Biochemist: The target is a chorismate mutase domain-containing protein from unclassified Candidatus Peregrinibacteria.

Target sequence: MMIDDLRGQIDVLDKKILSLLKERFVIAQQIGDLKKGNDLPVVDEDREALILKKLAEVSIKEGLNPDFVCSVYELIFKESRRLQC

Starting minibinder: MRRRRRRYYRRVYREALREYRRYRRRARGLDDPEREELEREFKRYLVRILRELLRRGIRDPELRRVARYVDRNPSKMRPESIFAIVLALLEKA

Predicted complex (target, then binder):
């Protein structure tokens, strides 16, 4: 197996990651719209805590670095909160 | 005995959630020196829980390995990551 084949596989995965991020942000905007209609706060520490807990659990099981995964999701949470404002 | 132990860890879990909310609210708007001190304080709280769980015994070898890493290297990890790991450990306790 050549390095270029593996790089091609990474390119495919990167497109999938970006597509999933887009879908997640679209849903986050829809949630933001519902929160505005119901006078609910944008920040939801309880929901974010539950997501972080699940991510750590899955990361450990899958052999991913949980500190890295949680750090990535803190950035995703930050962008989601920006879009919901 | 088992019921009392599970009730205790559920109480600790809820308390950790409350402390996480308090930490996040207090951290808003703080400058670097004050925020770093708050982060260290919250990490010390979390590590105390983690050490108790380690002393009691963690059955899952992957969770145990990660818990030991956190115990030895808390300064290398973000507070939110340690919090997430501690909640996962408490749920399985």
């Amino acid at each position: 197996m050549m390095i270029d084949d593996l790089r091609g596989q990474i390119d495919v995965l990167d497109k999938k990651i970006l597509s999933l991020l887009k879908e997640r942000f679209v849903i986050a905007q829809q949630i933001g719209d519902l929160k505005k209609g119901n006078d609910l706060p944008v920040v939801d520490e309880d929901r974010e805590a539950l997501i972080l807990k699940k991510l750590a659990e899955v990361s450990i099981k899958e052999g991913l670095n949980p500190d890295f995964v949680c750090s990535v999701y803190e950035l995703i949470f930050k962008e989601s909160r920006r879009l919901q404002c | 005995m088992r019921r009392r132990r599970r009730r205790y860890y559920r109480r600790v879990y809820r308390e950790a959630l409350r402390e996480y909310r308090r930490y996040r609210r207090r951290a808003r708007g703080l400058d670097d020196p004050e925020r770093e001190e708050l982060e260290r304080e919250f990490k010390r709280y979390l590590v105390r829980i983690l050490r108790e769980l380690l002393r009691r015994g963690i059955r899952d070898p992957e969770l145990r390995r990660v818990a030991r890493y956190v115990d030895r290297n808390p300064s290398k990890m973000r507070p939110e990551s340690i919090f997430a790991i501690v909640l996962a450990l408490l749920e399985k306790a």

Structural biologist: All structures and outcomes here are a model's predictions, plausible but not verified by measurement.

Biochemist: The first trial gives the binder asparagine in place of Arg21 and aspartate in place of Glu91. What happens?

Structural biologist: The predicted effect is neutral, so the starting design remains the running best. On helix 1, position 21 trades a salt bridge with target Asp46 for a hydrogen bond and rests against target Glu45, whose salt bridge passes from binder Arg28 to Arg25. On helix 4, Asp91 no longer packs against target Lys53 but still pairs with its charge.

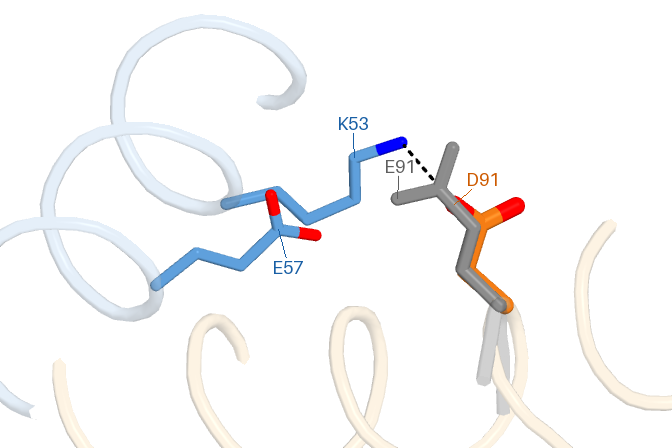
Aspartate in place of Glu91 near target Lys53 and Glu57, with the old side chain gray, the new one orange and target residues blue. Here and below, any dashes link polar atoms that lie close in one sampled model; a bond that most other predictions lack is treated as absent in the text.

Biochemist: What about aspartate in place of the binder's Glu62?

Structural biologist: It performs about the same in silico and is not kept. This helix 3 residue only grazes target Ile60 and Lys61, and the shorter acid still grazes Ile60, so little changes.

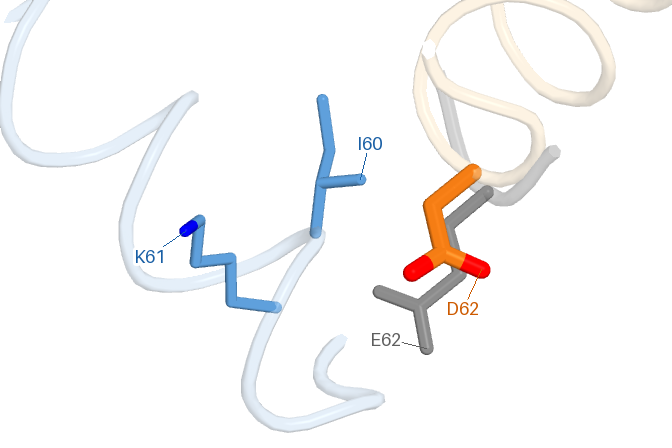
Aspartate in place of Glu62, beside target Ile60 and Lys61.

Biochemist: And leucine in place of Glu91?

Structural biologist: That design is far less likely to bind, by the model, and has no reliable placement on the target. Binder Glu91 lies against target Lys53 and forms a salt bridge with it. Leucine cannot pair with that charge, which suggests the bridge outweighs any repulsion from nearby target Glu57.

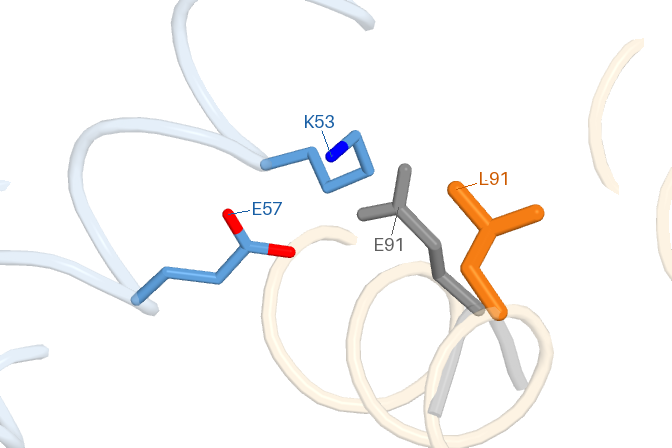
Leucine in place of Glu91, with target Lys53 and Glu57.

Biochemist: What does threonine in place of the binder's Ser81 do?

Structural biologist: It is predicted to boost binding, and this design becomes the running best. The helix 4 serine touches and hydrogen-bonds to target Asp67. Threonine does both and also reaches target Pro66 and Cys70, probably because its extra methyl group fills a small gap. Elsewhere, binder Arg78 settles against Asp67, while binder Tyr13 loses its packing with target Lys53.

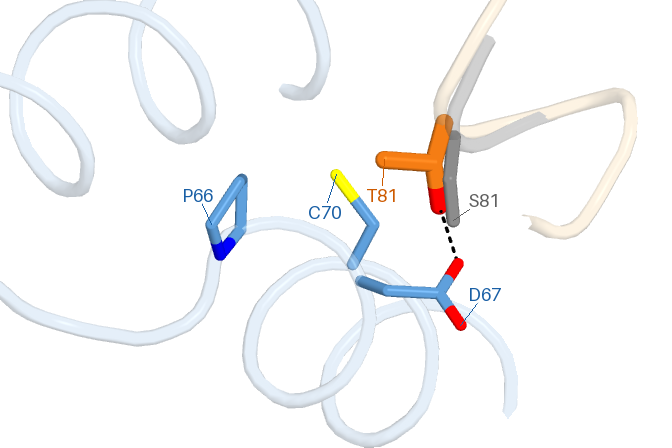
Threonine in place of Ser81, among target Pro66, Asp67 and Cys70.

Biochemist: With Thr81 carried forward, how does glutamine in place of Met77 fare?

Structural biologist: It underperforms badly in silico. Met77, in the binder's loop before helix 4, lies against target Asp67, which glutamine hardly reaches. Binder Tyr20 gains contact with target Glu45, and binder Arg24 a salt bridge with target Glu48, but these apparently cannot replace the nonpolar methionine's packing.

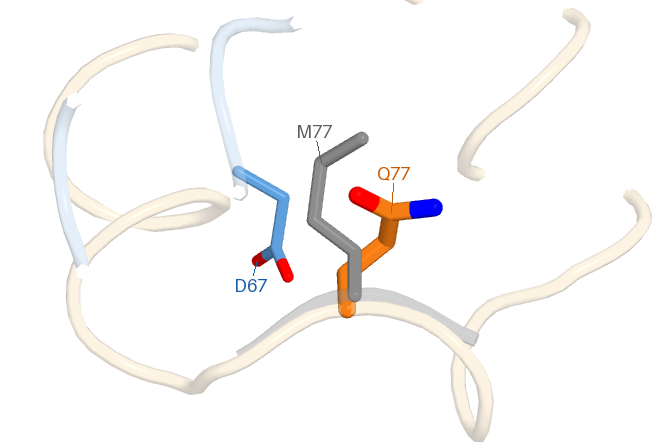
Glutamine in place of Met77, next to target Asp67.

Biochemist: Suppose the binder has valine in place of Tyr20 and asparagine in place of Glu80.

Structural biologist: The predicted effect is negative. Tyr20 on helix 1 covers target Ala49, whereas the smaller valine has no lasting contact. Asn80 on helix 4 turns a like-charge encounter with target Glu74 into packing and a hydrogen bond. However, the salt bridges from binder Arg24 to target Glu74 and binder Arg28 to target Glu45 vanish. Either mutation could be responsible.

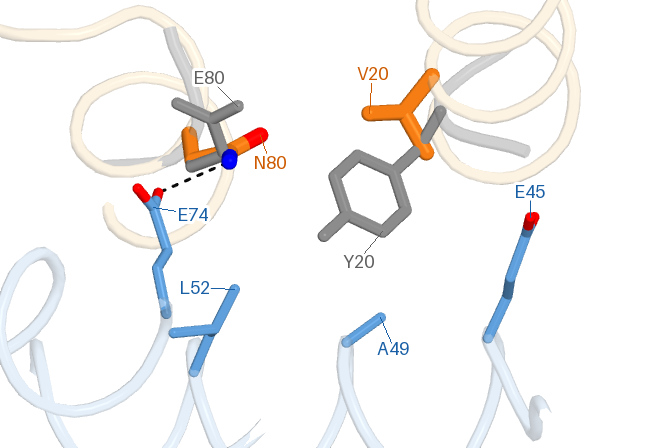
Asparagine in place of Glu80 and valine in place of Tyr20, with target Glu45, Ala49, Leu52 and Glu74.

Biochemist: And aspartate in place of Glu80, alone?

Structural biologist: Predicted binding is essentially unchanged, and the glutamate stays. Either acid leaves a negative charge near target Glu74.

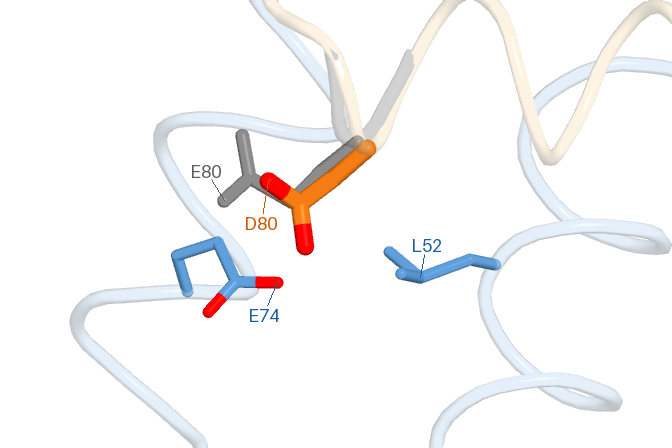
Aspartate in place of Glu80, near target Leu52 and Glu74.

Biochemist: What comes of alanine in place of Arg28 with lysine in place of Ile85?

Structural biologist: The pair is predicted to diminish binding sharply, leaving no dependable bound arrangement. Alanine cannot form the helix 1 salt bridge with target Glu45. Ile85 on helix 4 only skims target Ala56 and Ile60, but a charge may be costly in such nonpolar surroundings. The trial does not separate these explanations.

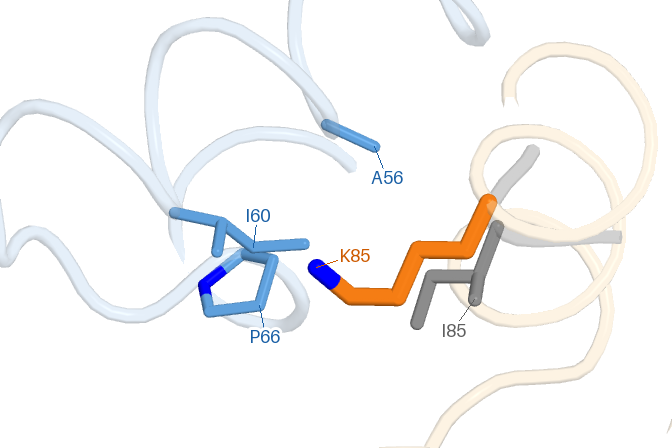
Lysine in place of Ile85, laid onto the earlier design's pose, with target Ala56, Ile60 and Pro66.

Biochemist: How about asparagine in place of Leu17 and glutamine in place of Arg78?

Structural biologist: The predicted effect is strongly negative. Position 17 on helix 1 grazes target Ala49 either way. In the binder's loop, Gln78 keeps the backbone hydrogen bond to target Asp67, but loses arginine's packing there and both its packing and hydrogen bond with target Ser71. Binder Lys92 also loses its salt bridge to target Glu57. A looser loop may contribute, though neither mutation is isolated.

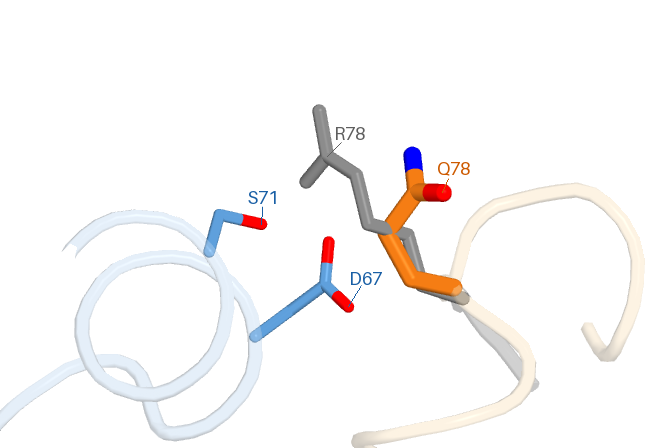
Glutamine in place of Arg78, with target Asp67 and Ser71.

Biochemist: What does valine in place of Lys76 do?

Structural biologist: It underperforms the running best in silico. Either residue in this binder loop merely brushes target Asp67, so local contacts do not explain it. Farther off, the bridge from binder Lys92 to target Glu57 disappears.

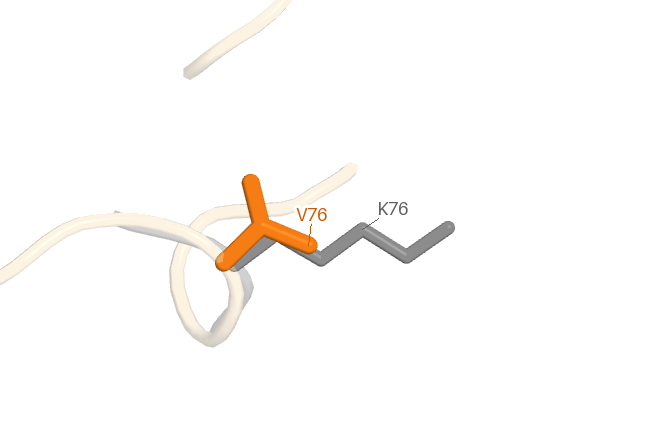
Valine in place of Lys76, with no target residue close enough to draw.

Biochemist: And leucine in place of Ile85 with glutamine in place of Glu91?

Structural biologist: This design is less likely to bind, by the model. Binder Leu85 skims target Ala56 and Ile60 as isoleucine does. Binder Gln91 still lies against target Lys53, but with a hydrogen bond instead of a salt bridge. Binder Tyr20 and Arg25 gain contacts with target Glu45. The result fits a preference for an acid at 91, although the leucine may share responsibility.

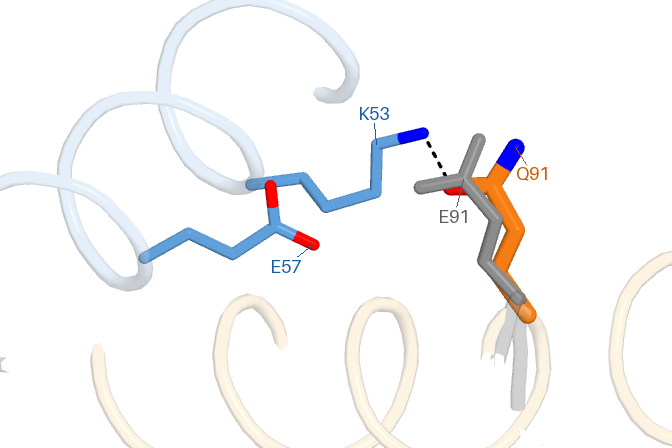
Glutamine in place of Glu91, beside target Lys53 and Glu57.

Biochemist: What if glutamine in place of Arg78 comes with valine in place of Ile85?

Structural biologist: That is predicted to diminish binding greatly. Here binder Gln78 does hydrogen-bond to target Asp67 and Ser71, but Val85 has no stable contact. Binder Tyr13 loses its hydrogen bond to target Lys53, and binder Lys92 its bridge to target Glu57. Both Gln78 designs fare poorly, hinting that arginine's charge matters beside Asp67, but each carries a second mutation.

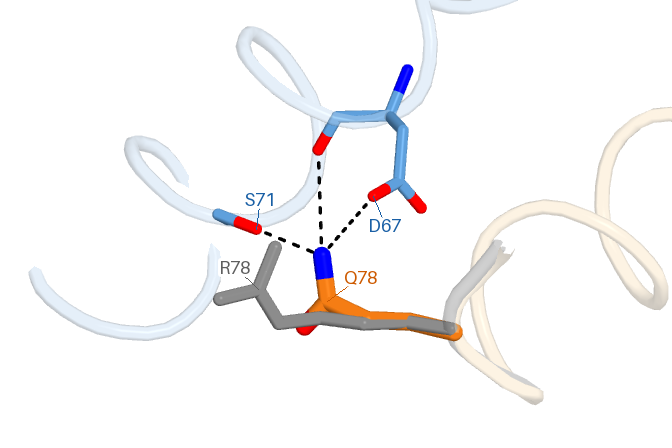
Glutamine in place of Arg78, near target Asp67 and Ser71.

Biochemist: How does the binder fare with glutamate in place of Arg21 and isoleucine in place of Thr81?

Structural biologist: It underperforms severely in silico, with no trustworthy docked structure. Glutamate would face target Asp46 with a like charge where arginine forms a salt bridge. Isoleucine is bulkier than threonine and lacks the hydroxyl for bonding to target Asp67. Either could be damaging.

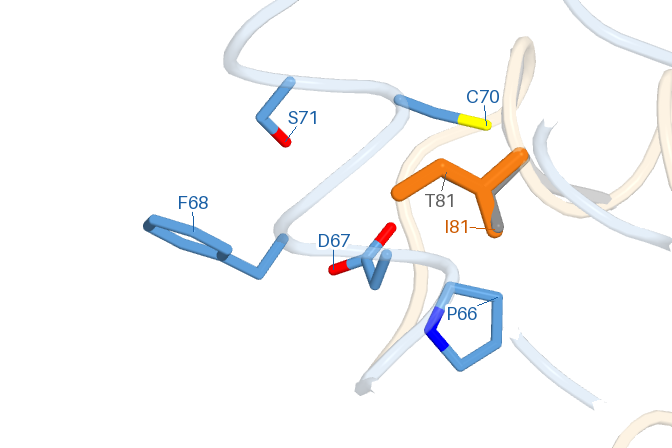
Isoleucine in place of Thr81, laid onto the earlier design's pose, with target Pro66, Asp67, Phe68, Cys70 and Ser71.

Biochemist: What about isoleucine in place of Ala84 and leucine in place of Lys92?

Structural biologist: By the model, this variant is much less likely to bind, and its position on the target is uncertain. Both sites are on binder helix 4. Ala84 sits against target Leu52, where a branched side chain may not fit, and leucine at 92 cannot form the salt bridge with target Glu57.

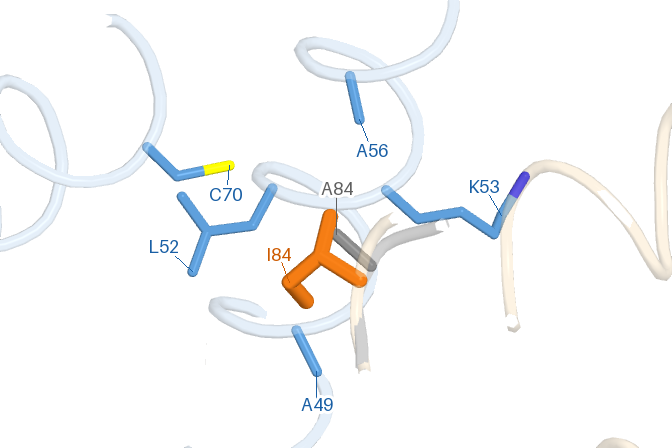
Isoleucine in place of Ala84, among target Ala49, Leu52, Lys53, Ala56 and Cys70.

Biochemist: And histidine in place of Arg24 with isoleucine in place of Leu87?

Structural biologist: The predicted effect is negative and large, and no convincing complex emerges. Arg24 on binder helix 1 bridges to target Glu74, despite nearby target Arg81, and the shorter, mostly neutral histidine probably cannot. Leu87 on helix 4 rests on target Lys53, a fit that isoleucine's different branching might disturb. Their separate effects are unknown.

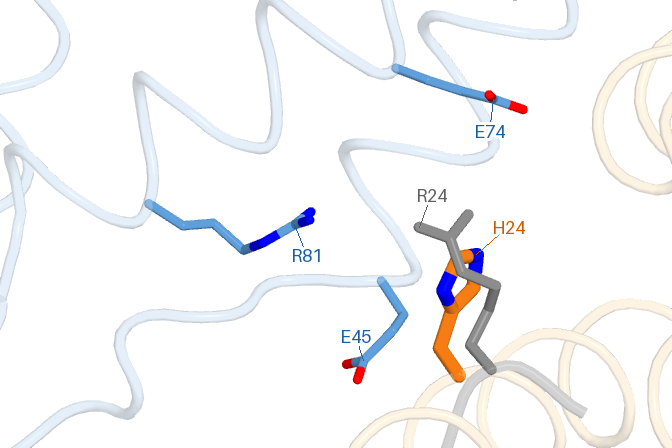
Histidine in place of Arg24, with target Glu45, Glu74 and Arg81.

Biochemist: What happens with lysine in place of Arg6 and tryptophan in place of Leu87?

Structural biologist: The design outperforms the running best in silico and replaces it, so both mutations carry forward. Where leucine meets only target Lys53, the broad tryptophan ring covers target Ala49, Leu50 and Lys53. Binder Ala88 also gains contact with Lys53, while binder Phe83 leaves Ala49. Position 6 on helix 1 has no lasting target contact either way, so tryptophan seems the likelier cause, though it is not tested alone.

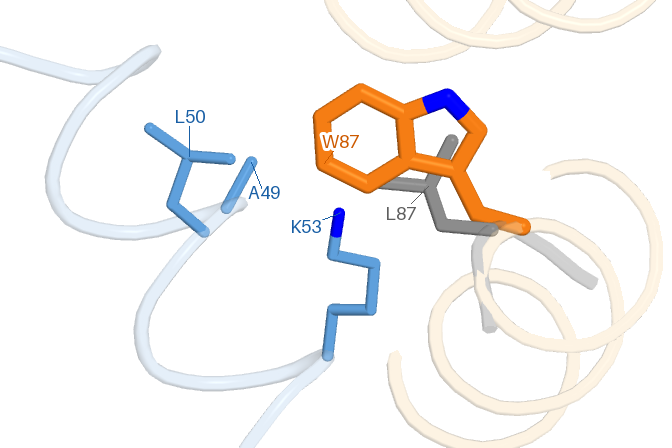
Tryptophan in place of Leu87, with target Ala49, Leu50 and Lys53.

Biochemist: From there, what does arginine in place of the binder's Glu62 do?

Structural biologist: It is predicted to diminish binding markedly. In the running best, the glutamate lies against target Lys61. Arginine instead hydrogen-bonds to that lysine's backbone, and its positive charge may be unwelcome there. Binder Arg24 gains a bridge to target Glu45, but binder Tyr13 and Arg78 lose their hydrogen bonds to target Lys53 and Ser71, respectively.

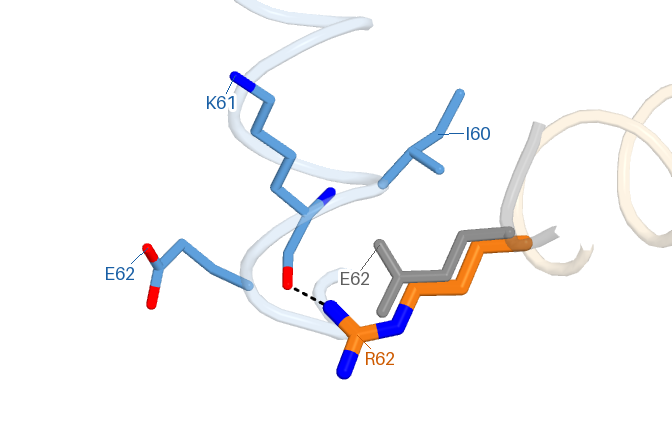
Arginine in place of binder Glu62, with the target's Ile60, Lys61 and its own Glu62.

Biochemist: How about lysine in place of Leu17 and serine in place of Ala84?

Structural biologist: The pair underperforms by a wide margin in silico. Binder position 17 stays at the fringe, brushing target Asp46, while position 84 shifts from target Leu52 to Lys53. Despite some new contacts elsewhere, the same Tyr13 and Arg78 hydrogen bonds are lost. Both mutations make nonpolar positions polar, which may unsettle the fit.

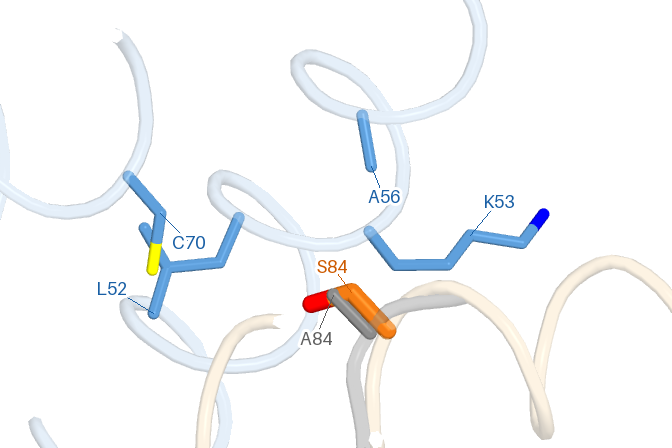
Serine in place of Ala84, among target Leu52, Lys53, Ala56 and Cys70.

Biochemist: And serine in place of Glu80?

Structural biologist: It is about as likely to bind, by the model, and is not kept. Binder Glu80 now only grazes target Leu52 and Glu74. Serine adds a hydrogen bond to Glu74, with no evident benefit.

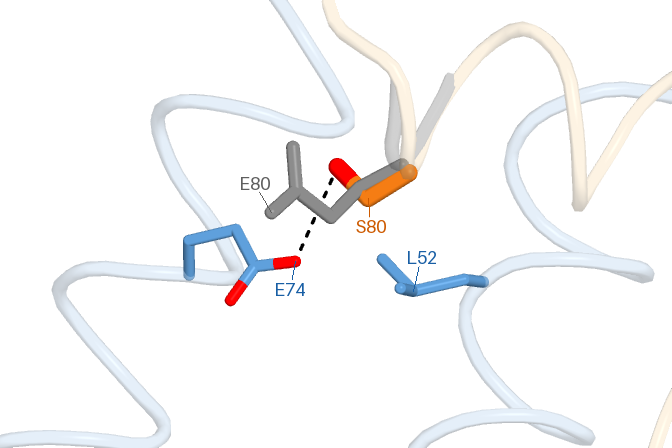
Serine in place of Glu80, near target Leu52 and Glu74.

Biochemist: Which design is best overall?

Structural biologist: The one with lysine in place of Arg6, threonine in place of Ser81 and tryptophan in place of Leu87. It far outperforms the starting design in silico, and its interface is predicted with confidence.

Final sequence: MRRRRKRYYRRVYREALREYRRYRRRARGLDDPEREELEREFKRYLVRILRELLRRGIRDPELRRVARYVDRNPSKMRPETIFAIVWALLEKA

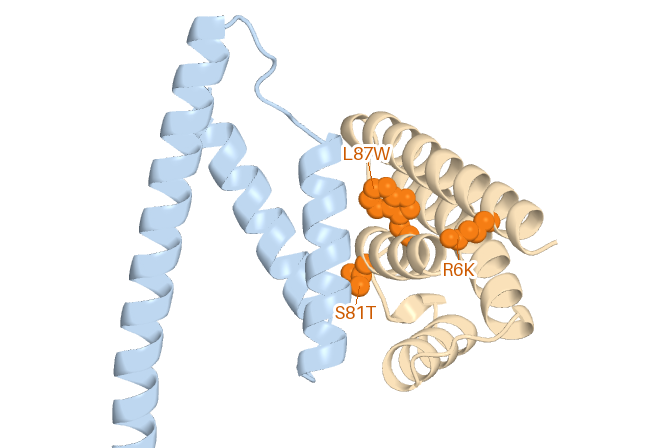
The whole final complex, with the target pale blue, the binder pale orange and side chains that differ from the start as orange spheres.

Biochemist: So what does this target want from a binder?

Structural biologist: The predictions favor close packing along binder helix 4: threonine at 81 against target Pro66, Asp67 and Cys70, probably a small alanine at 84 against target Leu52, and a large aromatic at 87 over target Ala49, Leu50 and Lys53. Alongside, the binder's nonpolar Leu63 and Val66 cover target Ile60, its Tyr20 covers target Ala49, and its Met77 and Arg78 hold target Asp67.

Around that core they favor complementary charges. Binder acids at 91 and 60 pair with target Lys53 and Lys61, while binder Arg24, Arg28 and Lys92 pair with target Glu74, Glu45 and Glu57, respectively. Binder position 80 tolerates aspartate or serine.

They argue against removing the acid at 91, reversing the charge at 62, and putting glutamine at 77 or valine at 76. Less certainly, since these mutations come in pairs, they disfavor glutamine at 78, isoleucine at 81, bulk or polarity at 84, and charge at 85.